The starting design was an antibody Fv that sat across the strands and loops of a DUF1934 domain-containing protein from Bacillaceae.

Target: MNGHEAGIPVRLMMETVIENGQQRDVHKATAPGIIYRKKDATFLKYTEVIEEAGSVNNVIKITNEGIVILRGGSVSMRQKFLIGQTTEGMYDTPYGQLWMETTTHKMNFRYNQQRNEGDLLLRYNLVLQGEDTGTFTIKMNFQEA

Starting design: VH: QVQLQESGPGLVKPSETLSLTCTVSGFSVSSYDLHWVRQAPGKGLEWLGVIIPLGPTFYNTPFTSRLTISVDTSKNQFSLKLSSVTAADTAVYYCARSDLYIITHWGQGTLVTVSS VL: EIVLTQSPDFQSVTPKEKVTITCRASQSVGDKLHWYQQKPDQSPKLLIKHVSTRLSGIPSRFSGSGSGTDFTLTINSLEAEDAATYYCQQLIKGPLTFGQGTKLEIK

Modelled complex:
Amino acid sequence: MNGHEAGIPVRLMMETVIENGQQRDVHKATAPGIIYRKKDATFLKYTEVIEEAGSVNNVIKITNEGIVILRGGSVSMRQKFLIGQTTEGMYDTPYGQLWMETTTHKMNFRYNQQRNEGDLLLRYNLVLQGEDTGTFTIKMNFQEA
Amino acid sequence: QVQLQESGPGLVKPSETLSLTCTVSGFSVSSYDLHWVRQAPGKGLEWLGVIIPLGPTFYNTPFTSRLTISVDTSKNQFSLKLSSVTAADTAVYYCARSDLYIITHWGQGTLVTVSS
Amino acid sequence: EIVLTQSPDFQSVTPKEKVTITCRASQSVGDKLHWYQQKPDQSPKLLIKHVSTRLSGIPSRFSGSGSGTDFTLTINSLEAEDAATYYCQQLIKGPLTFGQGTKLEIK
């Protein structure tokens, strides 16, 4: 009835692969999070804790239209994903503002409601301040905690 | 263990380019915000600029036309080039790493003297 | 650009005394105010982040306080090893700036 009917604690496992020319970087992380649904959207929220530095809050909004990622804390970032399209985004840092262009190549979301588990796949190209930074593949798996 | 170490010529002639390299270990130069800070003899700390993951740079206002910060991921190094130097650029130069916008690790510093 | 002004520039102090160093910002810096210690011929060392949070391994005699534009670093019972120059630093909005420094010497 209140927020509890859609708010399910999950454990996330995340992998980001960044490919730029011959360079390939892989970043892995795990975090506790919450998944919930409201009307036309599924939300996945999690906080990354960085030792001695603080934390970064993440909200992933998933709709039939696309995906939006919001990051908050020491930064403010909004990135929109629409399959087959180039979208504009913003990344505010204490040093200054950066503009982004995201071209989405692949976008899949799967949620098993009976087991409260699923996965998210995003593949996209990122242009940051006019420079092509490469192809990003984000894979997230989550399961009820 | 996180370590940063500056290297480069200790003497540079006026009007030439000051060039320094920071060699790091215990972390990847591609994963952190990387700064250059300098300190003239007997003076305070002066921030020069930063390079962040994926390559964007931000420079302190007086240096925007003269300063270049770059990364060499294959050598796990980042560098500073400061063009058209004068005696006012004589300082100890530090490389540094920040974690979530707080400088947490510093190199030992290297003195660069600008003199004919 | 946000200017940080420290006071005093220099202070000669006796061991066991309480020492107070102030840092005033030209505009609000929120909690993005940090303190560094630099001993002679050494690199700076982060002491306190976000106004008042001591880093691991920093003695409890060091404390920070303040808000808005006015901040204070306090050393409650000075030890000889605390002779150094102290800097406040902000990064709420670039460029990153330091105060001019406060040098403490032992009498």

Residues are numbered sequentially along each chain, not by an antibody scheme. The interface centered on Tyr95, in a target loop. Heavy-chain Asp33, His35 and Ser98 hydrogen-bonded to it, while heavy-chain Val50, Ile52, Phe58 and Tyr101 packed around it. To the sides, CDR-H2 lay against target Leu128 and CDR-H3 against target Ile50. All structures and binding changes described here were computed, and none was confirmed by measurement.

## Design 1

The mutations were valine in place of heavy-chain Leu54, isoleucine in place of light-chain Leu55 and phenylalanine in place of light-chain Leu91. On the target, the first leucine had covered Leu128, Thr133 and Phe136, the second had grazed Glu52, and the third had met Pro94 and Tyr95.

With these in place, predicted binding was far weaker. The valine kept only target Thr133, the isoleucine made no lasting contact, and the phenylalanine found no new partners. Light-chain Lys49 also lost its hydrogen bond to the target Glu52 backbone. Reduced hydrophobic coverage may have contributed.

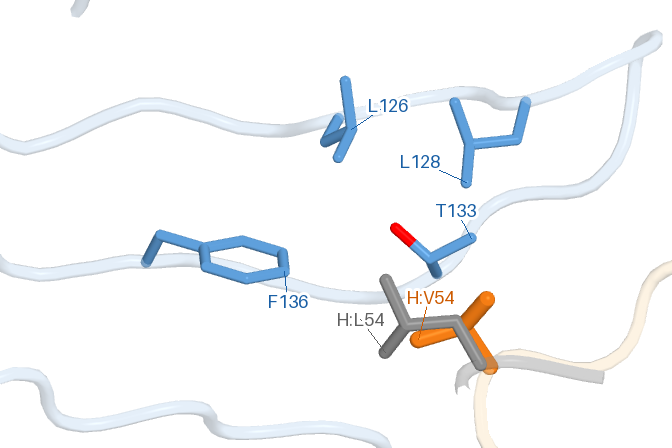
Valine (orange) in place of heavy-chain Leu54 (gray), with target Leu126, Leu128, Thr133 and Phe136 (blue). Dashes in these pictures mark polar contacts in a single prediction; the text follows the consensus of the predictions, so the two can differ.

## Design 2

This design put alanine in place of heavy-chain Ser31, proline in place of heavy-chain Val50 and leucine in place of light-chain Lys93. The valine had packed against target Tyr95, while the serine and lysine had only brushed target His27 and Pro94, respectively.

The combination was expected to weaken binding greatly. The new residues kept those contacts, but heavy-chain Ser98 lost its bond to target Tyr95, and heavy-chain Leu54 left target Leu128. Proline, lacking a backbone NH, may have distorted the tyrosine's pocket.

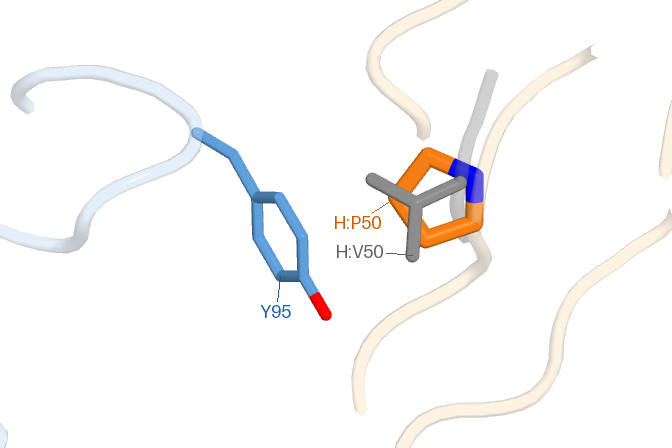
Proline in place of heavy-chain Val50, with target Tyr95.

## Design 3

Next came tryptophan in place of heavy-chain Tyr101 and tyrosine in place of light-chain Leu91. Both old residues had touched target Pro94 and Tyr95, and the tyrosine had also reached target Ser74, Val75 and Thr93.

When these were introduced, modelled binding fell sharply. No reliable pose emerged, so crowding by the larger side chains remained a guess.

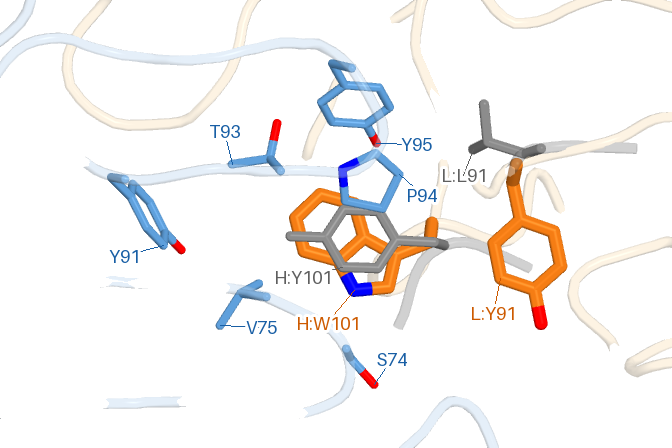
Tryptophan in place of heavy-chain Tyr101 and tyrosine in place of light-chain Leu91, with target Val75, Pro94 and Tyr95.

## Design 4

The heavy chain received arginine in place of Asp33, isoleucine in place of Val50 and tyrosine in place of Leu100. The aspartate and valine had held target Tyr95, and the leucine had rested on target Ile50, Ala53 and Gly54.

With these mutations, the Fv was predicted to bind far worse, and its placement was uncertain. Added bulk and a reversed charge at the pocket were both plausible causes.

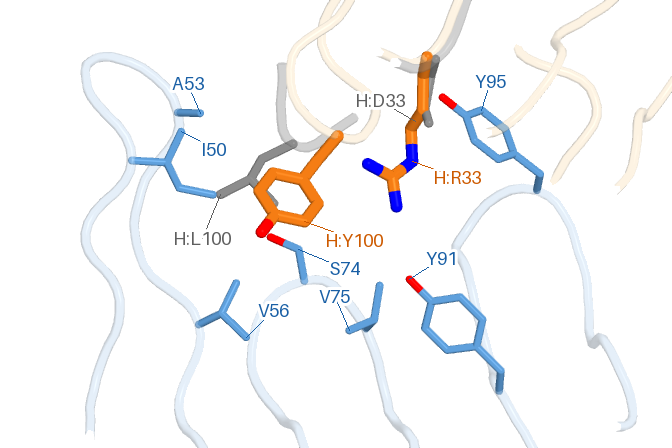
Tyrosine in place of heavy-chain Leu100 and arginine in place of heavy-chain Asp33, laid onto the parent's pose, with target Ile50, Ala53 and Tyr95.

## Design 5

This design carried leucine in place of heavy-chain His35, glutamine in place of heavy-chain Leu100 and tyrosine in place of light-chain Lys49. On the target, the old residues had respectively bonded to Tyr95, covered the Ile50 patch and bonded to the Glu52 backbone.

The set was expected to leave binding about as it was, and the parent stayed. Hydrogen bonds to target Tyr95 disappeared. However, the glutamine packed against target Ile50 and Val56, the tyrosine met target Ala53, and heavy-chain Arg97 formed a salt bridge with target Glu51. Gains and losses probably cancelled.

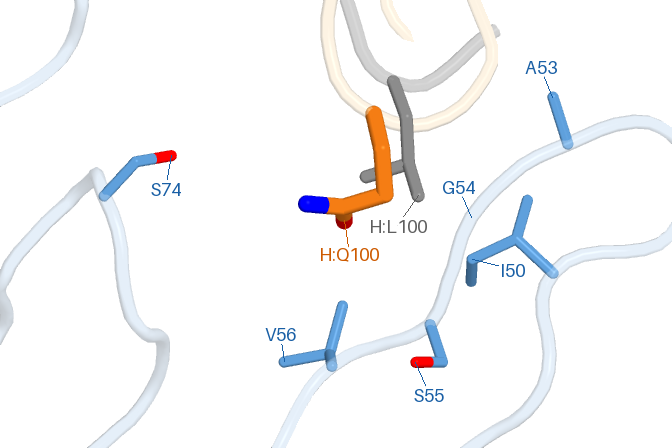
Glutamine in place of heavy-chain Leu100, with target Ile50, Ala53 and Val56.

## Design 6

Here glycine went in place of heavy-chain Leu54, asparagine in place of heavy-chain Leu100 and serine in place of light-chain Gly94. The leucines had covered the target's Leu128 and Ile50 patches, and the old glycine had shared a backbone hydrogen bond with target Pro94.

Once these were introduced, predicted binding weakened. The serine kept that bond and reached target Tyr95, but the new glycine only skimmed target Glu131 and Thr133, and the asparagine lay against target Glu52. Giving up both hydrophobic patches together may have been the cost.

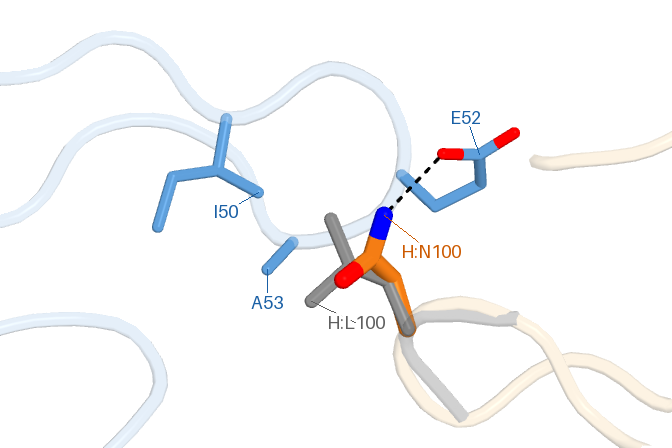
Asparagine in place of heavy-chain Leu100, with the parent laid onto the new pose, beside target Ile50, Glu52 and Ala53.

## Design 7

The mutations were leucine in place of heavy-chain Val50, isoleucine in place of heavy-chain Tyr101 and glutamate in place of light-chain Lys93. The valine and tyrosine had packed around target Tyr95, and the lysine had grazed target Pro94.

With these in place, computed binding was much poorer. There was no dependable pose to explain why, though losing the aromatic ring was a reasonable suspect.

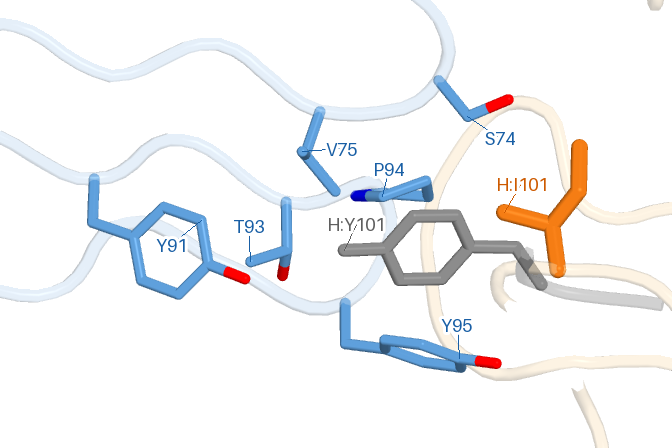
Isoleucine in place of heavy-chain Tyr101, with target Val75, Thr93, Pro94 and Tyr95.

## Design 8

The heavy chain took asparagine in place of Ser31, which had brushed target His27, and leucine in place of Thr104, which had made no persistent contact.

The pair was expected to improve binding, and this design became the parent. The asparagine still only brushed target His27, but the leucine packed against target Glu52, as did light-chain Leu55. Heavy-chain Leu100 also gained target Ser55. Glutamate's methylene groups offer nonpolar surface, so this packing may have helped, although neither mutation was tested alone.

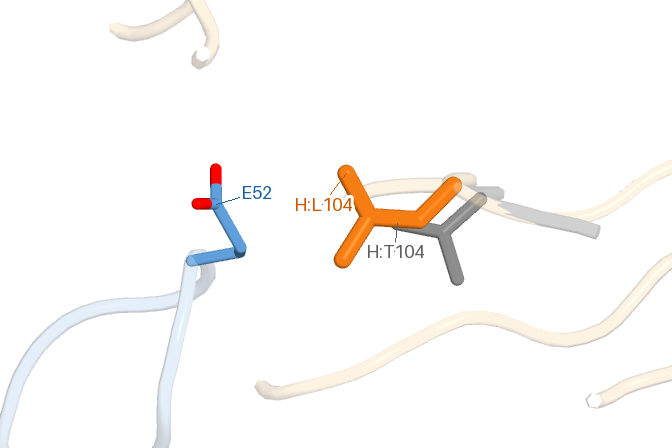
Leucine in place of heavy-chain Thr104, with target Glu52.

## Design 9

This design put leucine in place of heavy-chain Ile52, glycine in place of light-chain Lys93 and isoleucine in place of light-chain Gly94. On the target, these had respectively packed against Tyr95, grazed Pro94 and bonded to the Pro94 backbone.

When the mutations were introduced, predicted binding improved, and all were carried forward. The leucine stayed on target Tyr95, and the new isoleucine joined it there while preserving the backbone bond. Heavy-chain Leu104 also reached target Ala53. The extra packing perhaps outweighed the loss of heavy-chain Ser98's bond to the tyrosine.

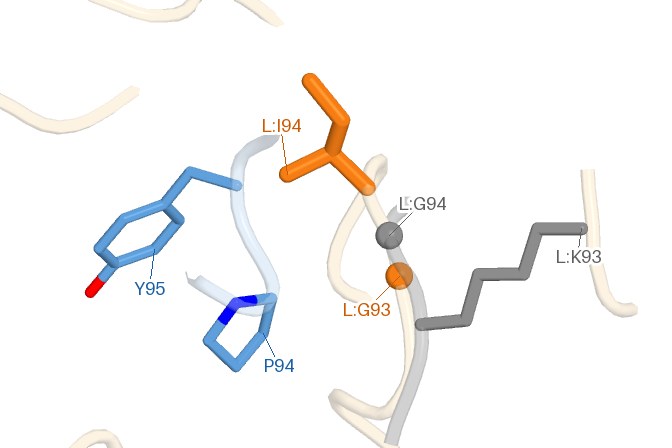
Isoleucine in place of light-chain Gly94 and glycine in place of light-chain Lys93, with target Pro94 and Tyr95.

## Design 10

The heavy chain received glycine in place of Leu54, valine in place of Pro56 and phenylalanine in place of Tyr101. The leucine and proline had shared the target's Leu128 patch, and the tyrosine had stretched from target Ser74 and Val75 to Tyr95.

With these in place, the Fv was predicted to bind better and became the parent. The phenylalanine exchanged target Ser74 and Val75 for Tyr91, the valine met target Gln129 and Glu131, and the glycine made only glancing contact. Heavy-chain Ser28 and Asn31 now hydrogen-bonded to target Asp25, and heavy-chain Ser30 to target Gln23. The same glycine had appeared in Design 6, so its value probably depended on context. Here the combination may have let CDR-H1 settle closer.

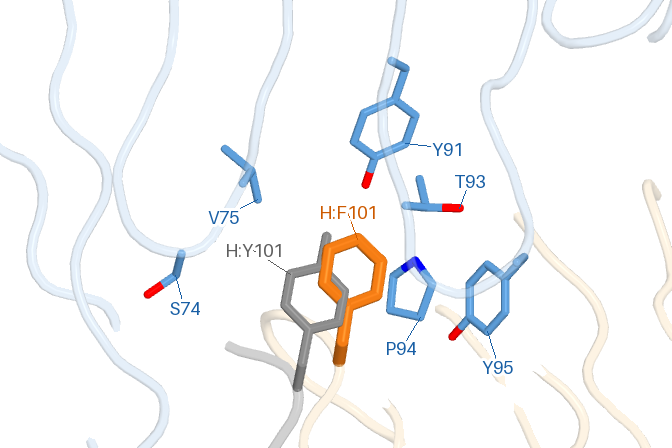
Phenylalanine in place of heavy-chain Tyr101, with target Ser74, Val75, Tyr91 and Tyr95.

## Design 11

Next were proline in place of heavy-chain Ser28, serine in place of heavy-chain Asp33 and proline in place of light-chain Ile92. On the target, the old serine had engaged Gln23 and Asp25, the aspartate had bonded to Tyr95, and the isoleucine had skimmed Pro94.

These were expected to weaken binding severely. The Fv shifted, the new serine bonded to target Glu52, and hydrogen bonds to target Gln23 and Asp25 were lost. Releasing that polar patch probably cost more than the new contacts returned.

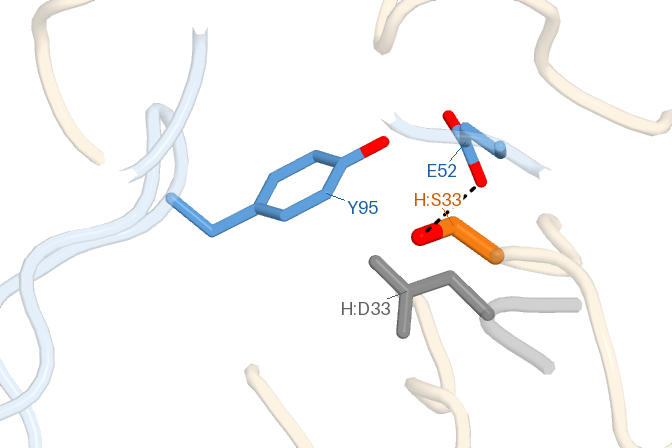
Serine in place of heavy-chain Asp33, with target Glu52 and Tyr95.

## Design 12

This design restored proline in place of heavy-chain Val56, threonine in place of heavy-chain Leu104 and glycine in place of light-chain Ile94. On the target, the valine had touched Gln129 and Glu131, the leucine Glu52 and Ala53, and the isoleucine Pro94 and Tyr95.

Once these were introduced, modelled binding dropped far below the parent's. The proline returned to target Leu98 and Leu128, but the threonine found no steady partner and the glycine kept only its backbone bond. Heavy-chain Ser28 and Asn31 lost their bonds to target Asp25. The replaced side chains apparently mattered as a group.

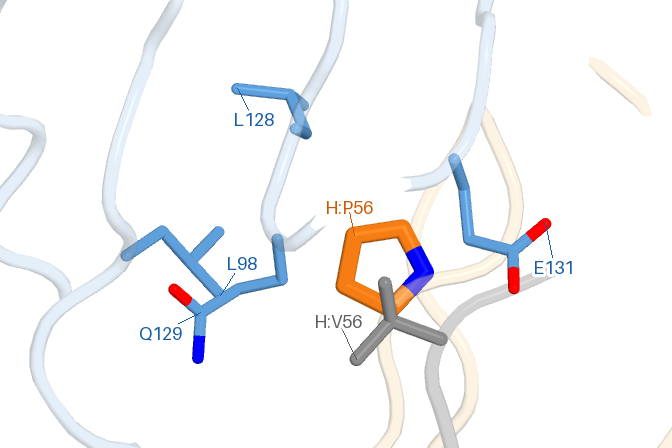
Proline in place of heavy-chain Val56, with target Leu98, Leu128, Gln129 and Glu131.

## Design 13

The mutations were proline in place of heavy-chain Asp99, valine in place of heavy-chain Phe101 and glutamate in place of light-chain Ser56. On the target, the aspartate had grazed Ala53, the ring had contacted Tyr91 and Thr93 through Tyr95, and the serine's backbone had bonded to Glu52.

With these in place, predicted binding was far worse. The proline packed against target Glu51 and Ala53, but the valine retained only target Pro94, and the glutamate sat near target Glu52. Lost aromatic packing and charge repulsion were likely contributors.

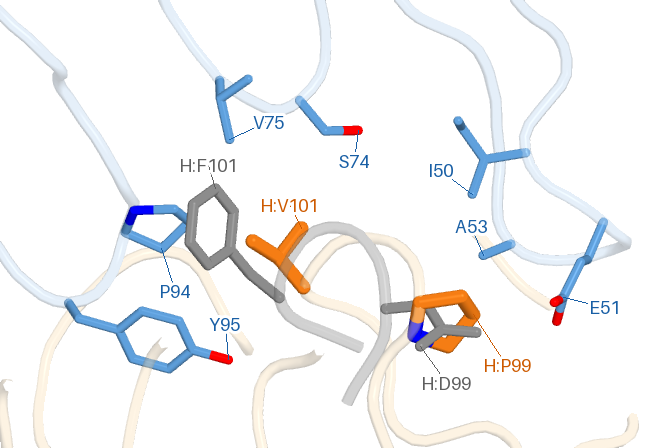
Valine in place of heavy-chain Phe101 and proline in place of heavy-chain Asp99, with target Glu51, Ala53, Pro94 and Tyr95.

## Design 14

The heavy chain took aspartate in place of Asn31, which had bonded to target Asp25, and tyrosine in place of Phe101, which had packed between target Tyr91 and Tyr95.

The pair was expected to weaken binding. The aspartate bonded to target His27 but lay against the like charge of target Asp25. The tyrosine traded target Tyr91 for Val75, and heavy-chain Ser30 and Asn76 lost their bonds to target Gln23. Repulsion, the added hydroxyl or both could have been responsible.

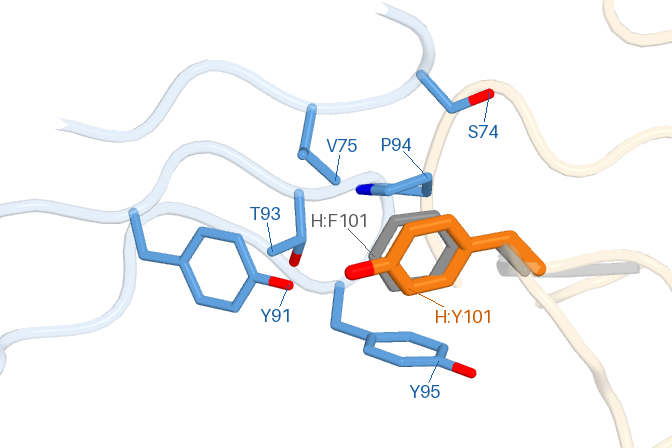
Tyrosine in place of heavy-chain Phe101, with target Val75, Tyr91, Pro94 and Tyr95.

## What the predictions favored

The best was Design 10, which included the mutations of Designs 8 and 9. Its interface was confidently modelled, and it was predicted to bind far better than the start.

Final design: VH: QVQLQESGPGLVKPSETLSLTCTVSGFSVSNYDLHWVRQAPGKGLEWLGVILPGGVTFYNTPFTSRLTISVDTSKNQFSLKLSSVTAADTAVYYCARSDLFIILHWGQGTLVTVSS VL: EIVLTQSPDFQSVTPKEKVTITCRASQSVGDKLHWYQQKPDQSPKLLIKHVSTRLSGIPSRFSGSGSGTDFTLTINSLEAEDAATYYCQQLIGIPLTFGQGTKLEIK

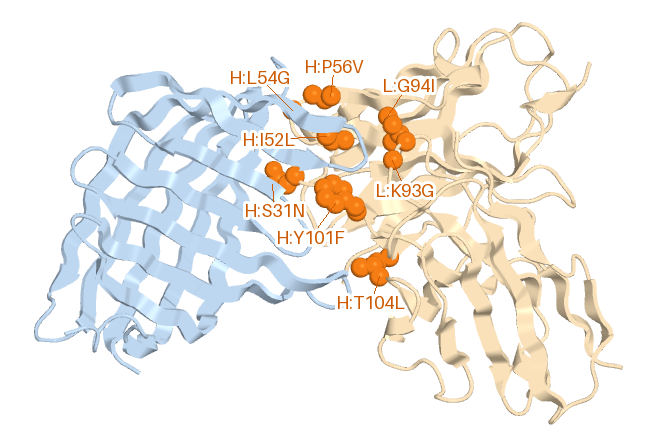
The final complex, with the target pale blue, the binder pale orange and side chains that differ from the start as orange spheres.

The predictions favored enclosing target Pro94 and Tyr95. Heavy-chain Asp33 supplied a hydrogen bond, and the nonpolar walls came from heavy-chain Val50, Leu52, Phe58 and Phe101 and light-chain Leu91 and Ile94. On one flank, they favored leucines at heavy-chain 100 and 104 over target Ile50, Glu52 and Ala53. On the other, they favored neutral hydrogen-bonding residues at heavy-chain 28, 30 and 31 facing target Gln23 and Asp25, together with heavy-chain Gly54 and Val56.

The mutations came in groups, so warnings about single positions are inferences. The predictions argued against acidic side chains beside target Asp25 or Glu52, proline at heavy-chain 28 or 50, and replacing heavy-chain Asp33. They also disfavored aromatic residues at light-chain 91, and either tryptophan or a branched aliphatic residue at heavy-chain 101.